A tryptophan carried on a loop marked the binding site on the target, a polymerase nucleotidyl transferase domain-containing protein from Eubacteriales. The site also included a cluster of aspartates, a short strand and part of a helix.

Target sequence: MRHSWKCVTNERFKNQQYIFPTQQADVLRLVQGAKNDHNVKRIIIFGSSVTAQCNPWSDIDVYFEEEKDLLHFSFAGIEAAVDFWTNFTVDEALLAEIEEKGVCVYER

The binder was a 125-residue nanobody, numbered here sequentially rather than by an antibody scheme.

Starting sequence: QVQLVETGGGLVQTGGSLRLSCKASGRSISSFKMGWFRQAPGKERDFVAKITWNSGSTTYADSVKGRFTISRDNASNMVYLLMNNLKPEDTAVYYCAAAERRDVDLYYPDGADYWGQGTQVTVSS

Every structure was a prediction, and every binding outcome was deduced from those models without any measurement.

In the starting design, the binder's CDR2 loop lay along target residues A81 to W85, while K33 of CDR1 formed a salt bridge with target D61. CDR3 reached the target loops around S48 and W57 and the helix bearing L94 and E97. Each step made one change to the best design so far and was compared with that design.

Step 1 changed Y to N at position 107 in CDR3, where the tyrosine had rested against target W57. Predicted affinity fell. The variant could not be placed reliably on the target, so its contacts were unknown, but a small polar amide was probably a poor substitute for an aromatic ring beside tryptophan.

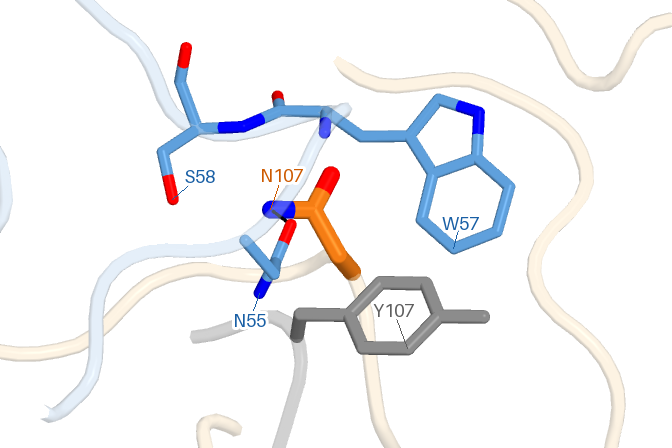
Y to N at position 107, with the old side chain in gray, the new one in orange and target N55, W57 and S58 in blue. Dashes in these pictures mark polar contacts in a single prediction; some don't hold up in repeat predictions, and the text doesn't count them.

Step 2 changed D to G at position 103 in CDR3. The aspartate had touched target G47 and formed a salt bridge with target K101, while lying near the like-charged E97. The change was expected to hurt. No dependable binding geometry emerged; glycine may have cost both the salt bridge and some of the loop's rigidity.

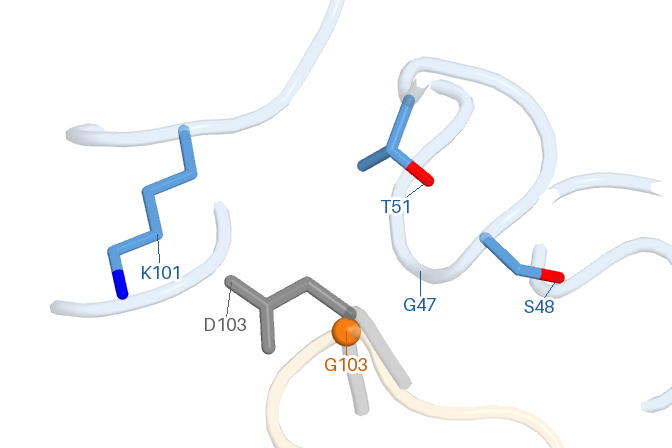
D to G at position 103, shown with target G47, S48, T51 and K101.

In step 3, the change was S to T at position 57, a CDR2 residue in contact with target A81. Predicted affinity was about the same, and the change was not kept. Threonine retained that contact and hydrogen-bonded to the backbone of target V82. Elsewhere, binder K33 gained a salt bridge with target D59, and binder Y108 met target N55. These additions brought no evident benefit.

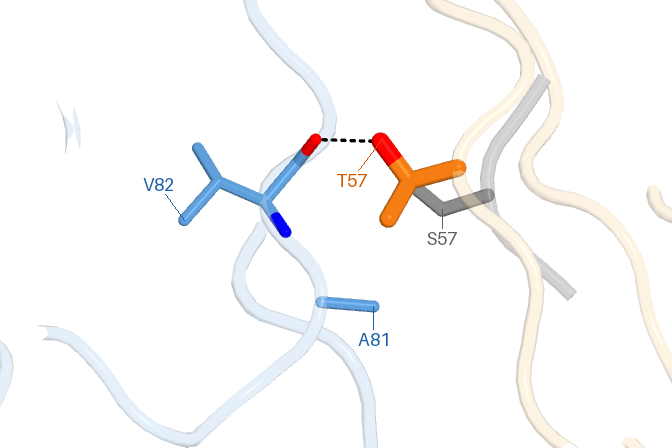
S to T at position 57, beside target A81 and V82.

Step 4 changed T to Y at position 52 in CDR2, where threonine had sat against target D59 and D83. The variant had lower predicted affinity. Its position on the target was uncertain, possibly because the large ring did not fit the space between the aspartates.

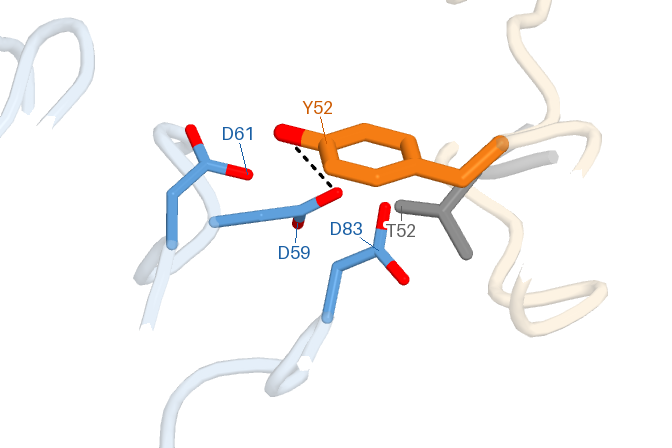
T to Y at position 52, with target D59, D61 and D83.

Step 5 changed D to S at position 105, whose carboxylate had linked CDR3 to target N55 and S58 through hydrogen bonds. Predicted affinity fell. The modelled complex was too uncertain to read, though a shorter, neutral side chain plausibly reached these partners less well.

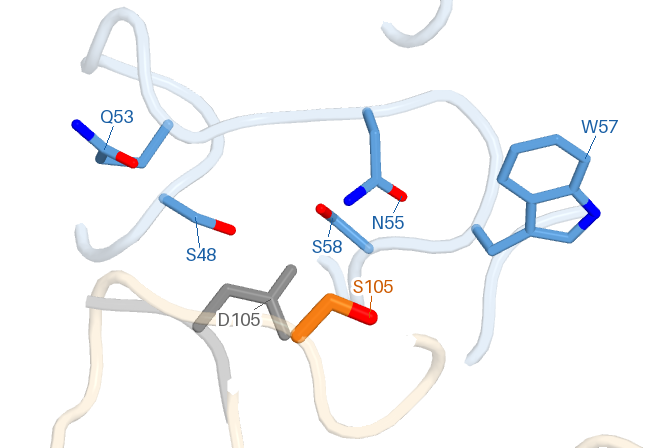
D to S at position 105, near target N55, W57 and S58.

Step 6 changed Y to R at position 107, replacing the ring that lay against target W57. This was expected to hurt, and no trustworthy pose was obtained. Arginine can stack on tryptophan, but this result and the earlier one with asparagine suggested a preference for an aromatic partner.

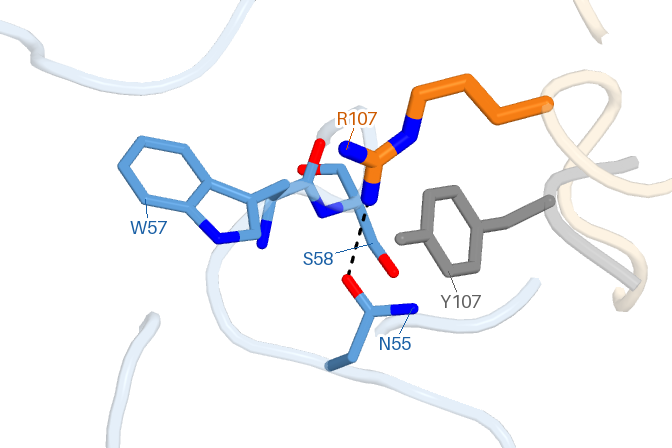
Y to R at position 107, alongside target N55, W57 and S58.

In step 7, the change was D to L at position 105, the hydrogen-bonding partner of target N55 and S58. Predicted affinity was lower, and the binder's placement was unresolved. Leucine resembles aspartate in shape but has no polar side-chain atoms, which probably suited this polar loop poorly.

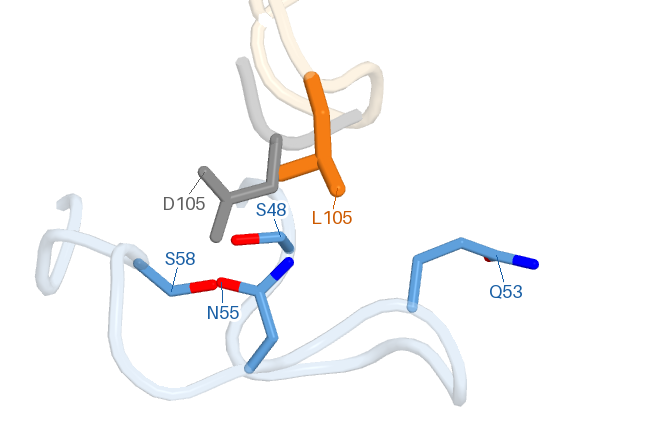
D to L at position 105, with target S48, Q53, N55 and S58.

Step 8 changed S to F at position 55 in CDR2. The serine had hydrogen-bonded to the backbone of target V82 and, through both its hydroxyl and its own backbone, to target D83. Predicted affinity fell. New contacts could not be assigned reliably, but phenylalanine lacked the hydroxyl and may have crowded the strand.

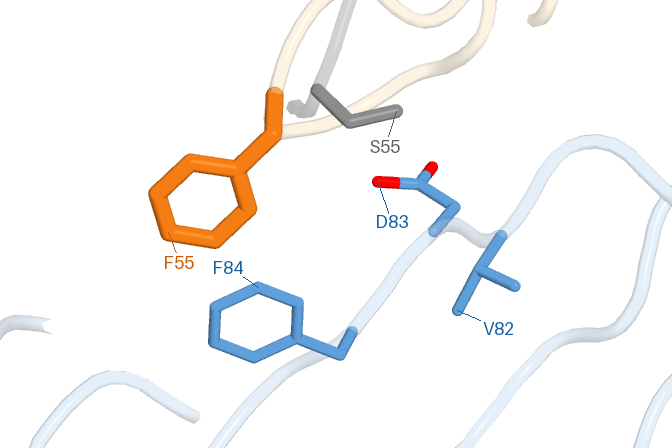
S to F at position 55, beside target V82, D83 and F84.

Step 9 changed D to R at position 105, reversing the charge of the residue that bonded to target N55 and S58. Predicted affinity fell sharply. The prediction gave no convincing arrangement of the complex. A long, positive hydrogen-bond donor was presumably especially ill suited to a place occupied by a compact acceptor.

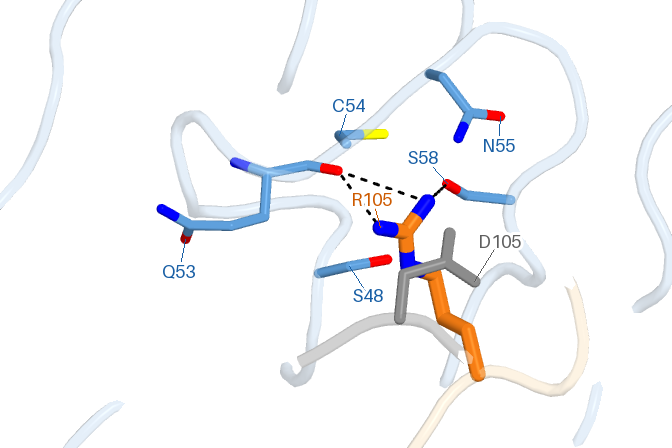
D to R at position 105, shown with target Q53, C54, N55 and S58.

Step 10 changed W to R at position 53 in CDR2, where the tryptophan had only grazed target D83. Predicted affinity rose sharply, and this variant became the best design so far. The backbone of R53 hydrogen-bonded to D83. Binder K33 also gained a salt bridge with target D59, the backbone of binder D103 bonded to target T51, and binder V104 met target Q53. Arginine formed no salt bridge itself, so the benefit may have come from general attraction to the acidic cluster, or from closer seating once the bulky ring was gone.

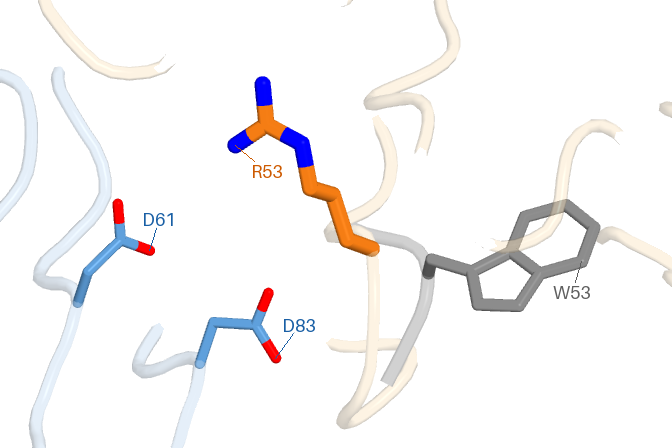
W to R at position 53, with target D61 and D83.

With R53 carried forward, step 11 changed D to S at position 105. In this background the aspartate had touched target S58 and hydrogen-bonded to the backbone of target D59, despite their like charges. Predicted affinity was much lower. Serine only brushed target N55, W57 and S58. Although binder K50 gained a salt bridge with D59, binder D103, V104 and Y108 lost their contacts with target T51, Q53 and N55, respectively. The aspartate therefore seemed to hold much of CDR3 in place.

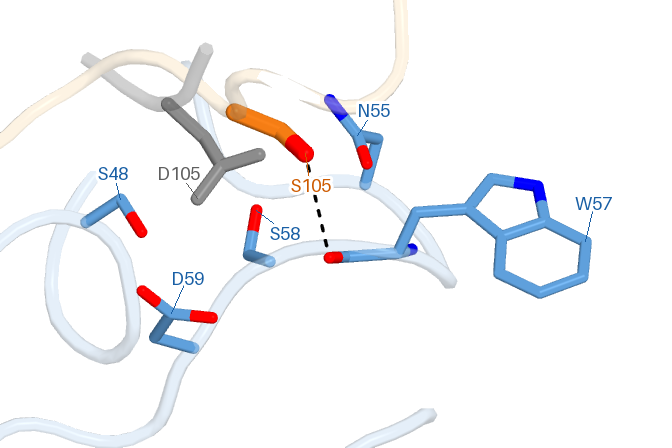
D to S at position 105, near target N55, W57, S58 and D59.

Step 12 changed S to F at position 55 in the R53 design, where serine had hydrogen-bonded to target V82 and D83 and leaned against F84. The change was expected to hurt greatly. As in step 8, the binder had no well-defined placement, consistent with a bulky ring disrupting a close polar fit.

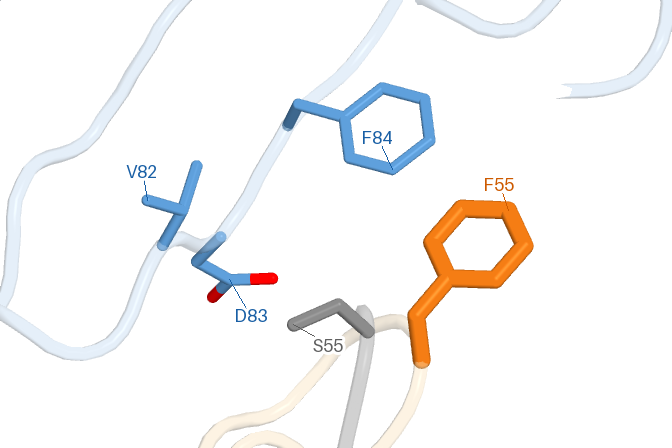
S to F at position 55, shown against target V82, D83 and F84.

Step 13 changed S to R at position 55, replacing the same serine beside target V82, D83 and F84. Predicted affinity fell. Arginine preserved the bond from its backbone to D83 and the contact with F84, but the side-chain hydrogen bonds to V82 and D83 disappeared. A positive charge near D83 apparently did not make up for the hydroxyl.

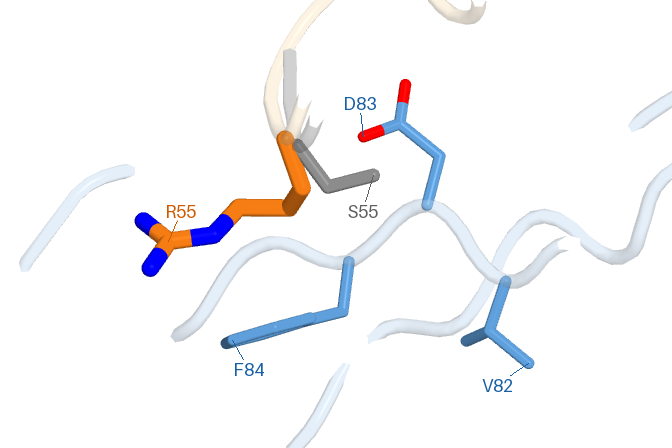
S to R at position 55, with target V82, D83 and F84.

Step 14 changed R to F at position 102 in CDR3. In the best design so far, this arginine had touched target F46 and L94, formed a salt bridge with E97 and shared a backbone-to-backbone hydrogen bond with S48. Predicted affinity rose, and the change was carried forward with R53. Phenylalanine kept the S48 bond and nestled among target F46, D61, W85 and L94. Its fit in this largely hydrophobic patch probably outweighed the loss of the salt bridge and of the contact between binder V104 and target Q53.

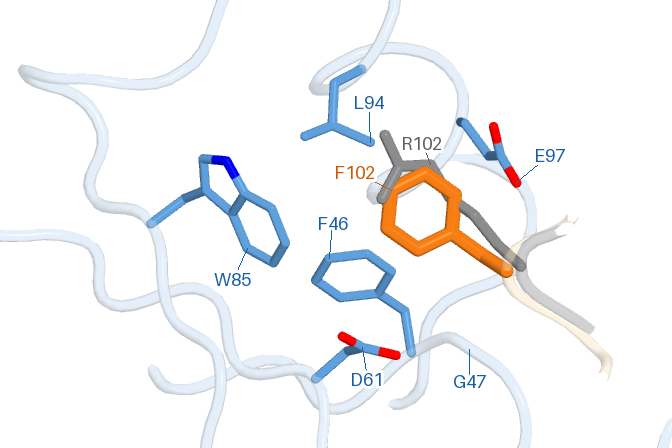
R to F at position 102, among target F46, D61, W85, L94 and E97.

In step 15, the change was T to S at position 52, which removed a methyl group from the residue lying against target D59 and D83. Predicted affinity fell steeply. Serine still touched D83 but no longer reached D59. Together with the tyrosine result, this suggested a space closely matched to threonine's small, branched shape.

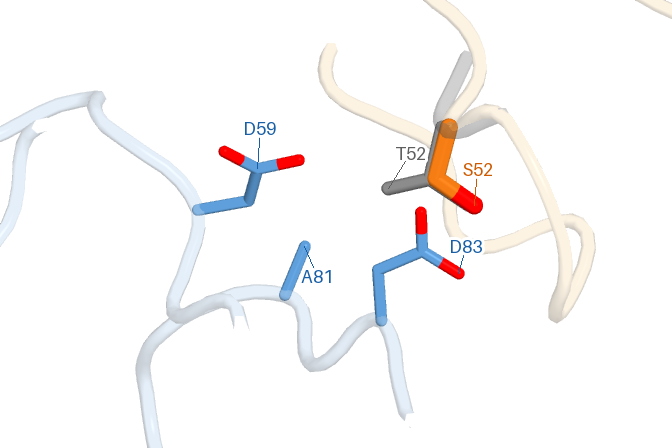
T to S at position 52, beside target D59, A81 and D83.

Step 16 changed S to G at position 55. Here the serine had bonded to the backbone of target V82, used its own backbone to bond to D83, and touched F84. Predicted affinity was far lower, and the complex could not be modelled with confidence. Small size alone thus seemed insufficient: glycine, like phenylalanine and arginine, lacked the hydroxyl, and it may also have loosened the loop.

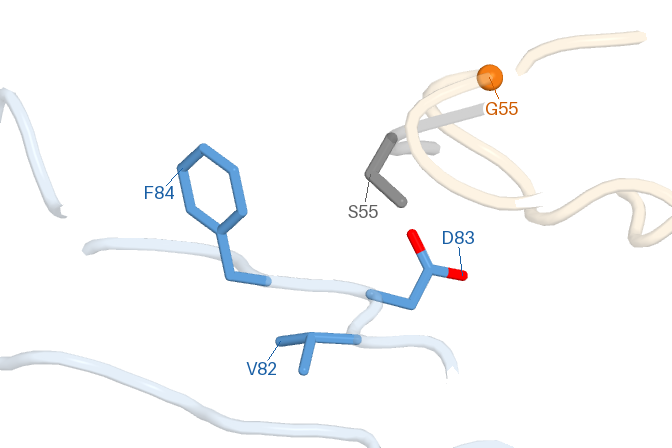
S to G at position 55, near target V82, D83 and F84.

Step 17 changed K to T at position 50 in CDR2, where lysine had donated a hydrogen bond to the backbone of target W57. This was expected to hurt severely. Threonine made no persistent contact with the target. It was probably too short to span the gap, and it also removed a positive charge near an acidic surface.

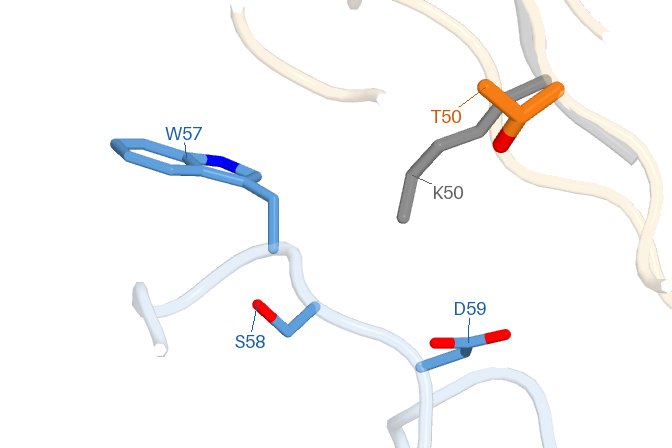
K to T at position 50, with target W57, S58 and D59.

Step 18 changed S to Y at position 57 of the binder. By this stage the serine both touched target A81 and hydrogen-bonded to the backbone of target V82. Predicted affinity was lower. Tyrosine lay against both residues but lost the hydrogen bond. Since threonine had been tolerated, a hydroxyl close to the main chain appeared more useful here than extra surface.

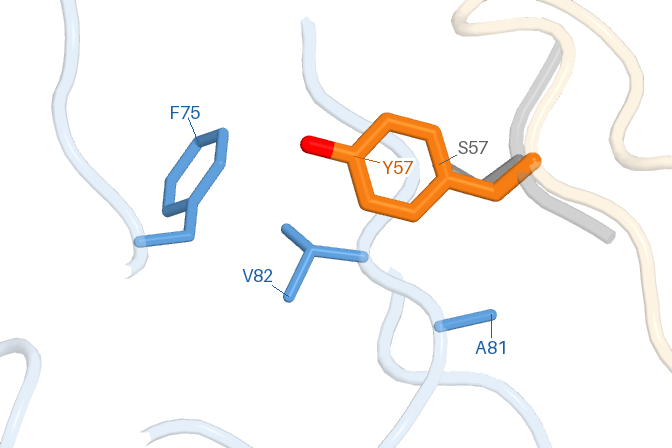
S to Y at position 57, alongside target F75, A81 and V82.

Step 19 changed Y to F at position 108 in CDR3, where tyrosine had rested on target N55. Predicted affinity was essentially unchanged, and the tyrosine was retained. Phenylalanine made the same contact, implying that the hydroxyl contributed little.

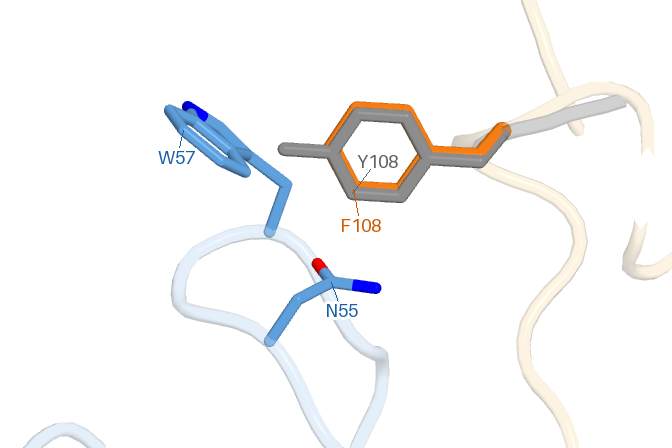
Y to F at position 108, beside target N55 and W57.

The best design overall came from step 14 and combined W to R at position 53 with R to F at position 102. Its predicted affinity was much higher than that of the starting design, and its interface was modelled with confidence.

Final sequence: QVQLVETGGGLVQTGGSLRLSCKASGRSISSFKMGWFRQAPGKERDFVAKITRNSGSTTYADSVKGRFTISRDNASNMVYLLMNNLKPEDTAVYYCAAAERFDVDLYYPDGADYWGQGTQVTVSS

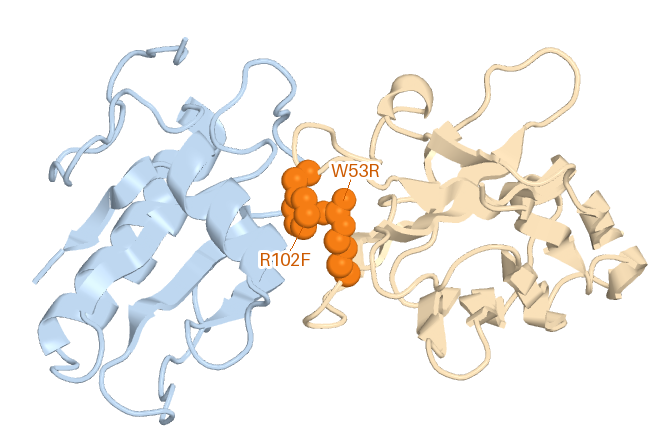
The whole final complex, with the target in pale blue, the binder in pale orange and the side chains that differ from the start as orange spheres.

Taken together, the predictions favored a binder that brought positive charge toward the target's D59, D61 and D83 while keeping a close fit along the strand. On the binder, K33 supplied salt bridges, K50 reached the backbone of target W57, and arginine was strongly preferred to tryptophan at position 53. The close fit appeared to need small hydroxyl-bearing side chains: threonine at 52, serine at 55, and serine or threonine at 57. In CDR3, the predictions favored phenylalanine at 102 against target F46, W85 and L94, tyrosine at 107 against target W57, and aspartate at 105 beside target S58, while position 108 accepted tyrosine or phenylalanine. They argued against bulky residues at 52, 55 and 57, shorter ones at 50 and 52, and glycine at 55 or 103. Despite the acidic site, they also disfavored arginine at 55, 105 and 107, where it replaced a side chain that already made a specific hydrogen bond or ring contact.